# Reading a minibinder's interface with plastocyanin

The starting design is a 94-residue minibinder that rests its second and third helices against plastocyanin, a copper protein of photosynthetic electron transfer. Nothing here is measured: the structures are computed, and each effect on binding reflects how a structure prediction model rates the interface.

Target: IEIKLGGDDGALAFVPGSFTVAAGEKIVFKNNAGFPHNIVFDEDEVPAGVDASKISMSEEDLLNAPGETYAVTLSEKGTYSFYCSPHQGAGMVGKVTVQ

Starting binder: YRKYLERFEEYYEEYLGDEDGPLESHFRIVAEGQLEMIDKSRDFEKLEKRVNIFERYFRMQIRLLEDEELREKMKELLDLTVELMREFIREKRQ

Here is the predicted structure of the unmutated complex.
Amino acid sequence: IEIKLGGDDGALAFVPGSFTVAAGEKIVFKNNAGFPHNIVFDEDEVPAGVDASKISMSEEDLLNAPGETYAVTLSEKGTYSFYCSPHQGAGMVGKVTVQ
Amino acid sequence: YRKYLERFEEYYEEYLGDEDGPLESHFRIVAEGQLEMIDKSRDFEKLEKRVNIFERYFRMQIRLLEDEELREKMKELLDLTVELMREFIREKRQ
Repeated sequence: IEIKLGGDDGALAFVPGSFTVAAGEKIVFKNNAGFPHNIVFDEDEVPAGVDASKISMSEEDLLNAPGETYAVTLSEKGTYSFYCSPHQGAGMVGKVTVQ
Repeated sequence: YRKYLERFEEYYEEYLGDEDGPLESHFRIVAEGQLEMIDKSRDFEKLEKRVNIFERYFRMQIRLLEDEELREKMKELLDLTVELMREFIREKRQ
């Protein structure tokens, strides 16, 4: 599954912002438009036993150019919240459910 | 919160009121969102980290601007905005 970072018009959003995957399904975050973005999972909003730091970009790292990607595979079932660290205040957040 | 938002808007108008570029409007949107987050949260350690992330992110983008006059204006606005955010956090900690 491919998730856009930034809307086609430059909106500060993940597209889609909420989705469901099977355990082990590859999730590809692709920088789309506008500005540099990243993906950080919220350590307080991941399934028990999941180390958010192992599935996140560093809060200081960025996908700078359109087309750059960050891929992750989630094996623990449950709901994961994530955000773009520089844009969290502007509402750039998302959620994935692993079933 | 209102007084900090009003001060930010005054700074923005003073330094960038006649500019209408994508980085300028992006800066405004993100800064206003950050101020709202500072108003709503009491997790001060996280808020301080978010201000540092905000500063580093925009300082890098501003450094890449070719327009020297705009670069200087945005540098000054960034410095004022970051100090305003830290002042707001300090006030809430009291």

From binder helix 2, H26 nestles against target L12, F35 and H87, hydrogen bonding to the last. V30 also meets target H87, and M37 lies on target Q88 and G89.

From binder helix 3, I53, Y57 and Q61 cover target loops around P36 and P86. K46 and R56 form salt bridges with target D44 and E60, and R50 hydrogen bonds to target Q88. Every replacement is made in the incumbent, the best binder design so far.

## R56→K and Y57→K

R56 pairs with target E60, while Y57 contacts target P36, L62, P86 and H87. Can lysines do both jobs?

The design underperforms badly in silico, with no reliable placement on the target. Position 56 stays positive, so the likelier cost is putting a charge where a ring covers largely nonpolar surface.

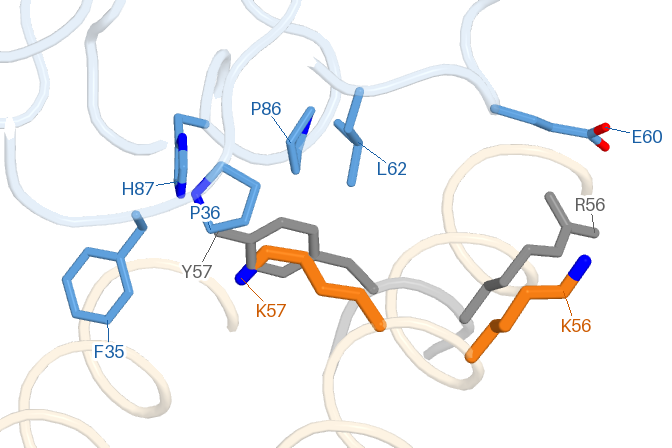
R56→K and Y57→K, with old side chains gray, new ones orange, and target residues including P36, E60 and H87 blue. In every panel, a dashed line is a polar contact in that particular model; some don't hold up in repeat predictions, and the text doesn't count them.

## H26→Y and R56→I

H26 touches target L12, F35 and H87, and R56 bridges to target E60. What happens with a larger ring and a branched hydrocarbon?

Binding is predicted to diminish sharply, and the model cannot settle on a complex. Tyrosine may not fit histidine's niche, and isoleucine cannot form a salt bridge.

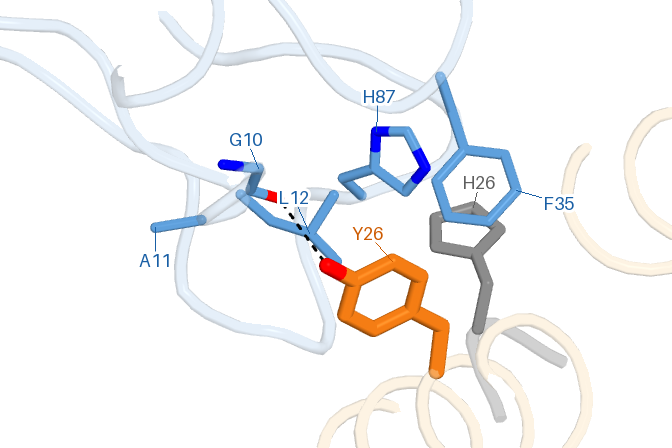
H26→Y beside target L12, F35 and H87.

## R56→G and Y57→A

These residues span the target from E60 to P36 and H87. How does the design fare with both trimmed back?

It comes out far behind in the prediction, with its docking uncertain. Lost packing is a plausible cause, and glycine may also loosen helix 3.

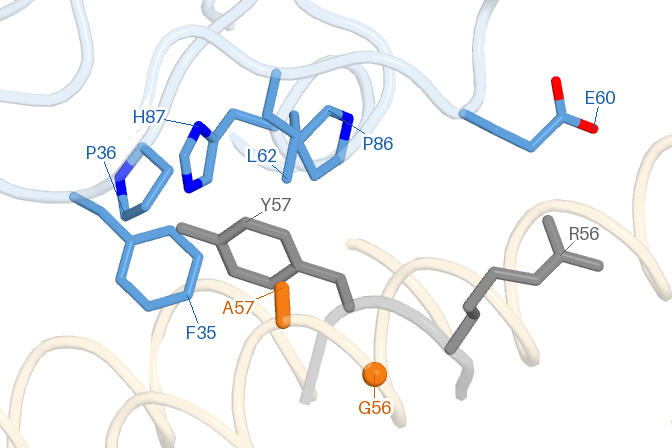
R56→G and Y57→A near target P36, E60, L62 and P86.

## Q34→D and R50→Q

Q34 grazes target G89, and R50 hydrogen bonds to target Q88. What do shorter polar side chains bring?

The pair is predicted to boost binding, and this design becomes the incumbent. Q50 keeps the bond to target Q88 and adds one to the backbone of target S85, while D34 remains peripheral. Y57 gains a hydrogen bond to target H87, though K46 loses its bridge to target D44. Glutamine's amide, both donor and acceptor, may suit this polar edge, but neither replacement is tested alone.

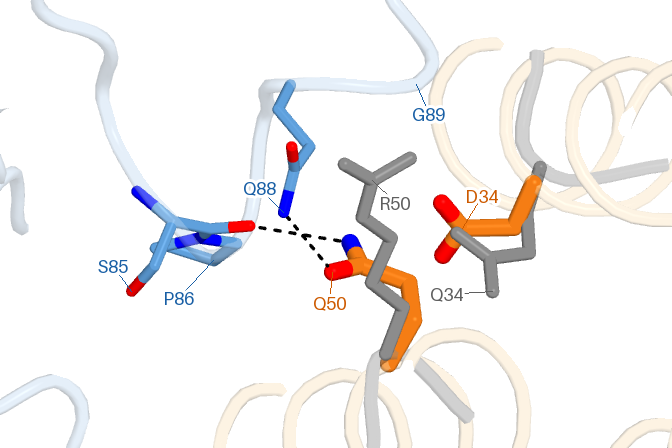
R50→Q and Q34→D with target S85, P86, Q88 and G89.

## H26→R, K46→L, K49→Q and Y57→M

H26 and Y57 both hydrogen bond to target H87, K49 pairs with target E59, and K46 brushes target Q88. What if both rings and both lysines are exchanged?

Affinity is expected to fall steeply, and no convincing complex emerges. Flexible chains probably replace the rings poorly, and the loss of K49's charge may contribute.

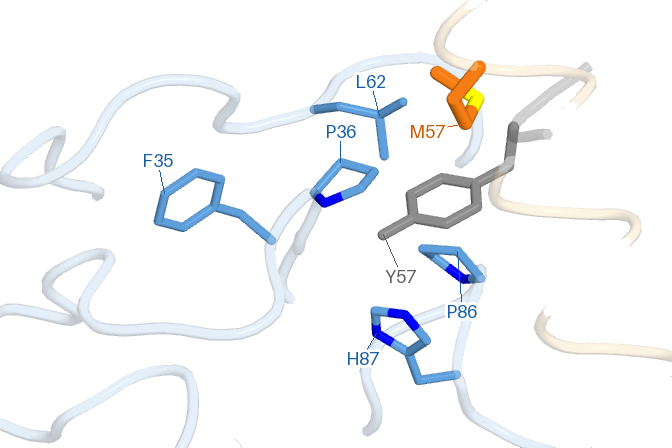
Y57→M among target P36, L62, P86 and H87.

## M37→N, Q50→Y, I53→F and R56→K

M37 and Q50 contact target Q88, I53 sits on target S85 and P86, and R56 pairs with target E60. Does a more aromatic helix 3, with asparagine nearby, suit this surface?

The combination is predicted to be strongly deleterious, leaving the binder's position unresolved. The new rings may crowd the target loop, though any of the four replacements could be responsible.

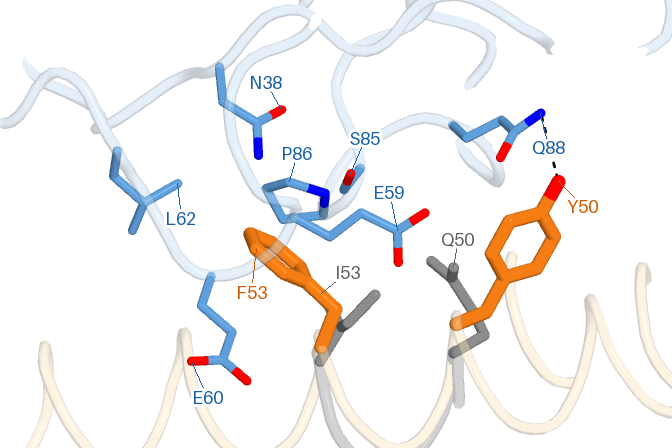
I53→F and Q50→Y near target E59, S85, P86 and Q88.

## H26→M and K46→R

H26 lies against target L12, F35 and H87, whereas K46 only skims target Q88. Can methionine and arginine stand in?

The design falls far behind in the prediction and finds no dependable pose. Because K46→R conserves a peripheral charge, suspicion falls on the loss of histidine's ring and hydrogen bond.

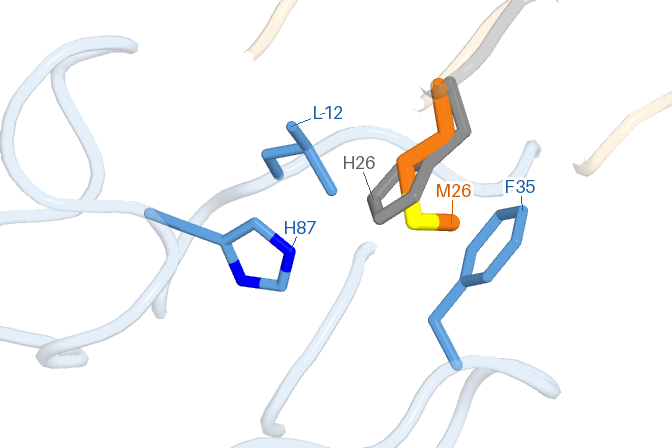
H26→M, overlaid on the earlier design's pose, with target L12, F35 and H87.

## I29→E and D34→H

I29 lightly touches target L12 and A90, as D34 does target G89. What comes of moving the negative charge along this rim?

The design underperforms in silico. Both new residues make only glancing contact, while M37 loses its packing on target Q88 and Q50 its bond to the target S85 backbone. The cost may therefore be indirect, arising from shifted neighbors.

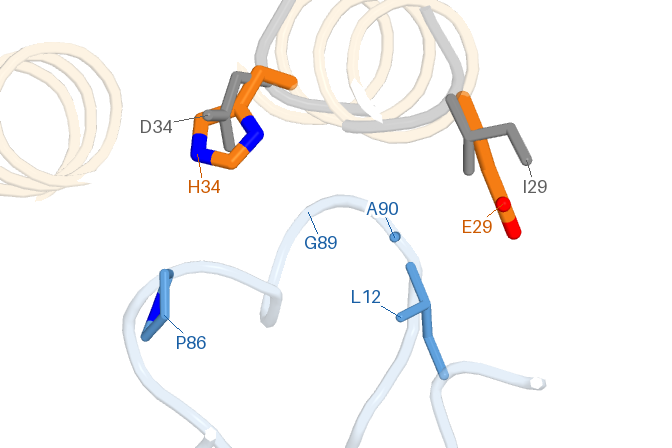
I29→E and D34→H with target L12, P86, G89 and A90.

## M37→N, Q50→Y, I53→R and M60→L

M37 and Q50 meet target Q88, I53 covers target S85 and P86, and M60 rests on target L62. With acidic target residues nearby, how does this arginine-bearing set do?

It is expected to reduce affinity greatly, and its placement is unreliable. Lost nonpolar packing and the loss of Q50's amide are both plausible reasons.

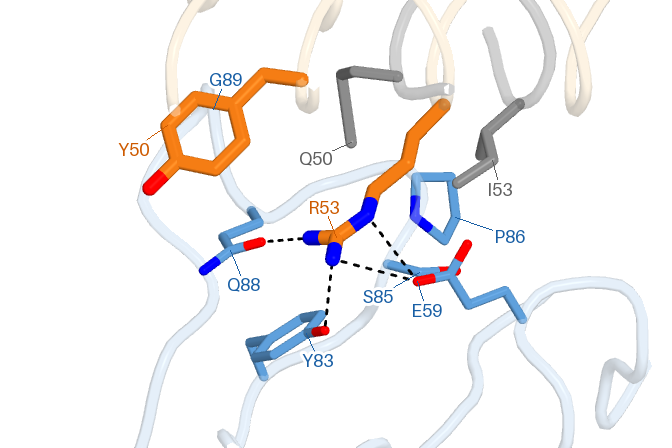
I53→R and Q50→Y near target E59, S85, P86 and Q88.

## G33→A and I53→F

G33 just reaches target G89 and A90, and I53 lies on target S85 and P86. What does extra nonpolar bulk do?

It is predicted to diminish binding severely, with no clear docking arrangement. Either site may be too tight for a larger side chain.

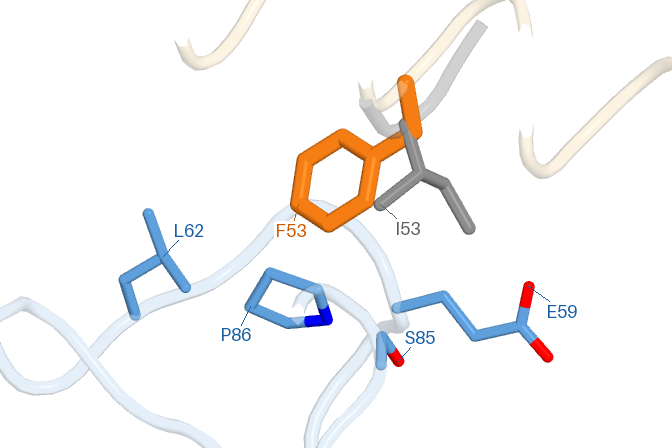
I53→F beside target E59, L62, S85 and P86.

## Y1→L, D18→G, M37→F and K92→L

M37 leans on target Q88, while the other three have no lasting target contact. How does a ring at 37 fare alongside these distant changes?

The design outperforms the incumbent in silico, and all four replacements carry forward. F37 covers both Q88 and G89 of the target, although Q61 eases off target P36. A flat ring may suit the backbone that glycine leaves exposed, but the distant replacements could also contribute.

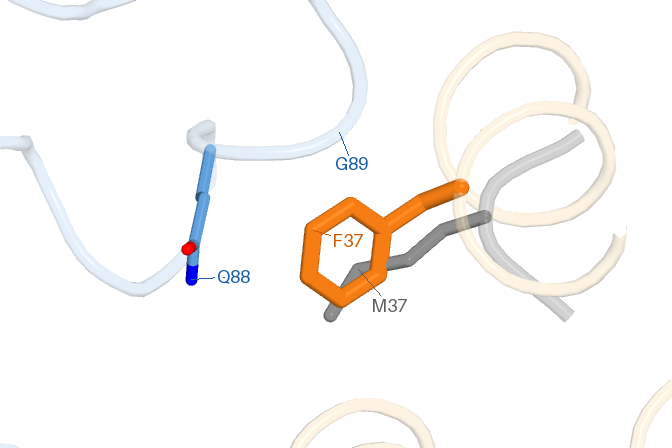
M37→F against target Q88 and G89.

## P22→D, G33→Q, D34→E and I53→L

P22 grazes target F35, G33 and D34 border target G89, and I53 contacts target S85 and P86. What follows from reworking the rim and swapping isoleucine for its isomer?

The design comes out far behind in the prediction, without a trustworthy pose. Glutamine may be too large at 33, or position 53 may depend on isoleucine's particular branching.

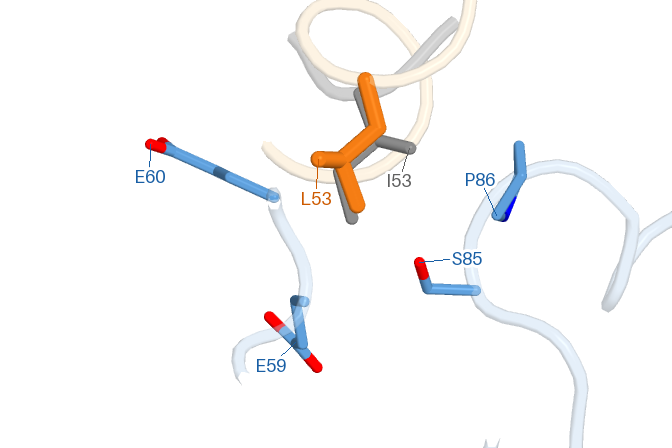
I53→L near target E59, E60, S85 and P86.

## H26→N and V30→F

H26 engages target L12, F35 and H87, while V30 lightly meets target L12, P86 and H87. Can the ring move one helical turn along?

The exchange is predicted to be highly deleterious, and the complex is poorly defined. Asparagine can hydrogen bond but offers less packing surface, and phenylalanine may overfill valine's space.

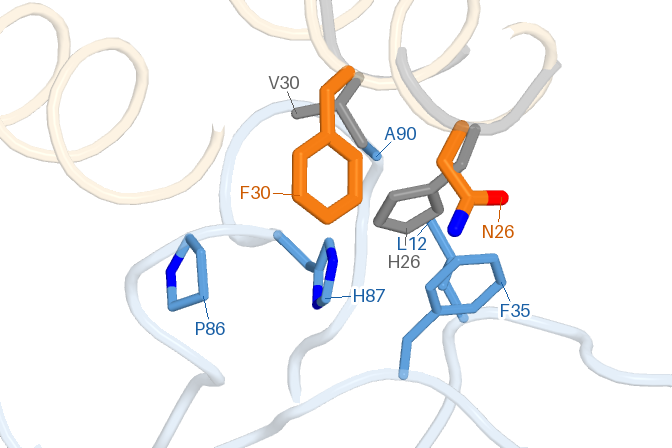
V30→F and H26→N, overlaid on the earlier design's pose, with target L12, F35, P86 and H87.

## L47→A and Q61→L

L47 makes no consistent target contact, and Q61 now only brushes target F35 and P36. What do alanine and leucine change?

They are expected to enhance affinity, giving a new incumbent. L61 settles on target P36, M60 packs against target L62, and K46 regains its bridge to target D44, while Y57 loses its bond to the target P36 backbone. Leucine plausibly matches proline's nonpolar ring better than an amide does, though A47 may share the credit.

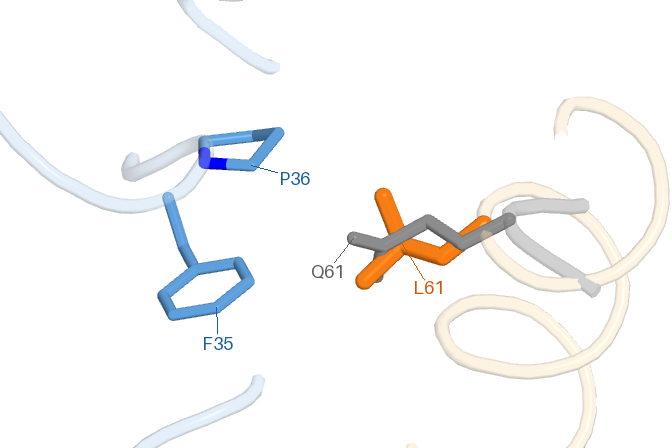
Q61→L beside target F35 and P36.

## L23→I, H26→F, I53→K and Y57→F

L23 skims target F35, I53 covers target S85 and P86, and H26 and Y57 hydrogen bond to target H87. How do plain phenyl rings fare, together with isoleucine at 23 and lysine at 53?

The design underperforms heavily in silico and cannot be placed with confidence. Phenylalanine can make neither hydrogen bond, but the lysine could also explain the result.

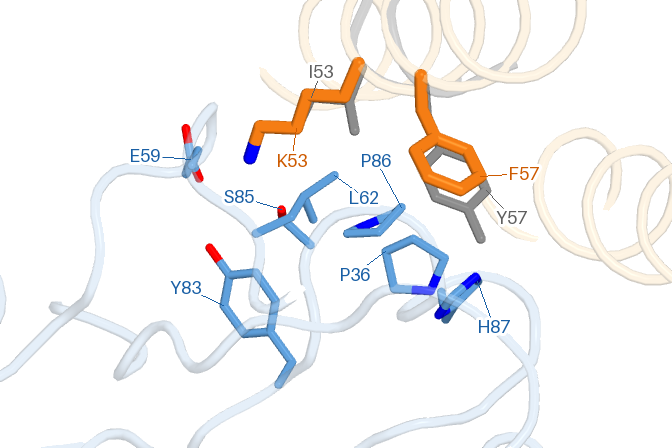
Y57→F and I53→K, overlaid on the earlier design's pose, with target P36, E59, P86 and H87.

## D34→N and I53→K

D34 grazes target P86 and G89, and I53 rests on target S85 and P86, near acidic E59. Does a positive charge belong here?

Binding is predicted to diminish greatly. K53 does form a salt bridge with target E59, but K49 loses its own, isoleucine's packing disappears, and Q50 loses its bond to target Q88. N34 stays marginal. The new bridge seems merely to displace an existing one at the expense of other contacts.

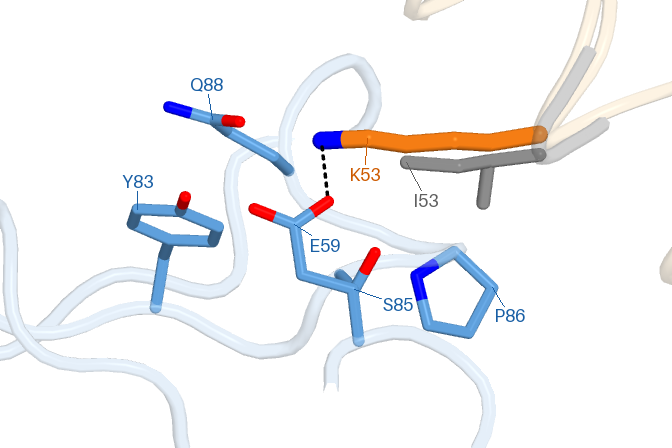
I53→K with target E59, S85, P86 and Q88.

## P22→A and K75→L

P22 has slight contact with target F35, and K75 in helix 4 has none that persists. What do two helix-friendly residues offer?

They are predicted to be about neutral, and the incumbent stays. A22 touches target F35 just as lightly and L75 stays out of contact, suggesting that neither contributes much to the interface.

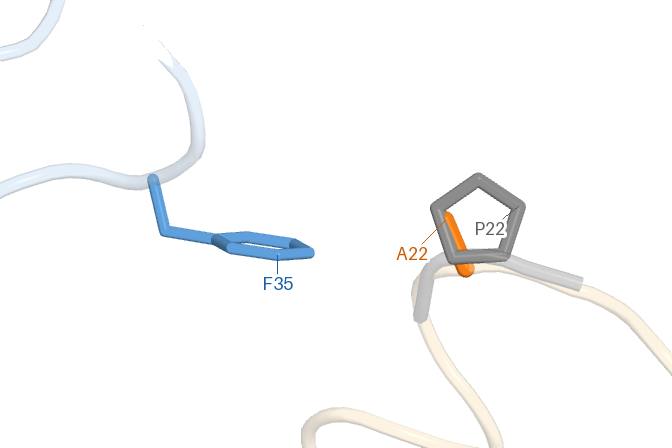
P22→A beside target F35.

## What the predictions favor

The best design comes out far ahead of the start in the prediction. It carries Y1→L, D18→G, Q34→D, M37→F, L47→A, R50→Q, Q61→L and K92→L.

Final binder: LRKYLERFEEYYEEYLGGEDGPLESHFRIVAEGDLEFIDKSRDFEKAEKQVNIFERYFRMLIRLLEDEELREKMKELLDLTVELMREFIRELRQ

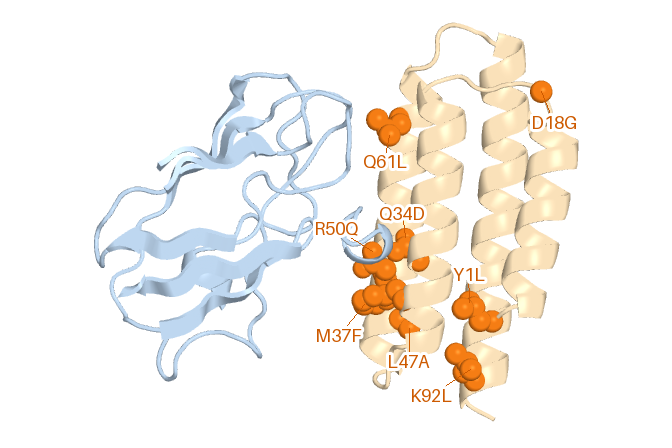
The final complex, with the target pale blue, the binder pale orange and side chains that differ from the start as orange spheres.

In this confidently modelled interface, the predictions favor rings that both pack and hydrogen bond around target H87: histidine at binder position 26 and tyrosine at 57, with compact V30 alongside. They also favor isoleucine at 53, over target S85 and P86. Every design replacing H26, I53, R56 or Y57 falls far behind in silico, although always with other changes present.

Around that center, the favored binder has an aromatic ring at 37 over target Q88 and G89, an amide at 50 for target S85 and Q88, and nonpolar chains at 60 and 61 for target L62 and P36. Basic K46, K49 and R56 face the target's acidic D44, E59 and E60.

The predictions argue against stripping the central rings of their polar groups, adding bulk at binder positions 30 or 33, and trading I53's packing for a charge. They favor keeping the center intact and refining the fit around it.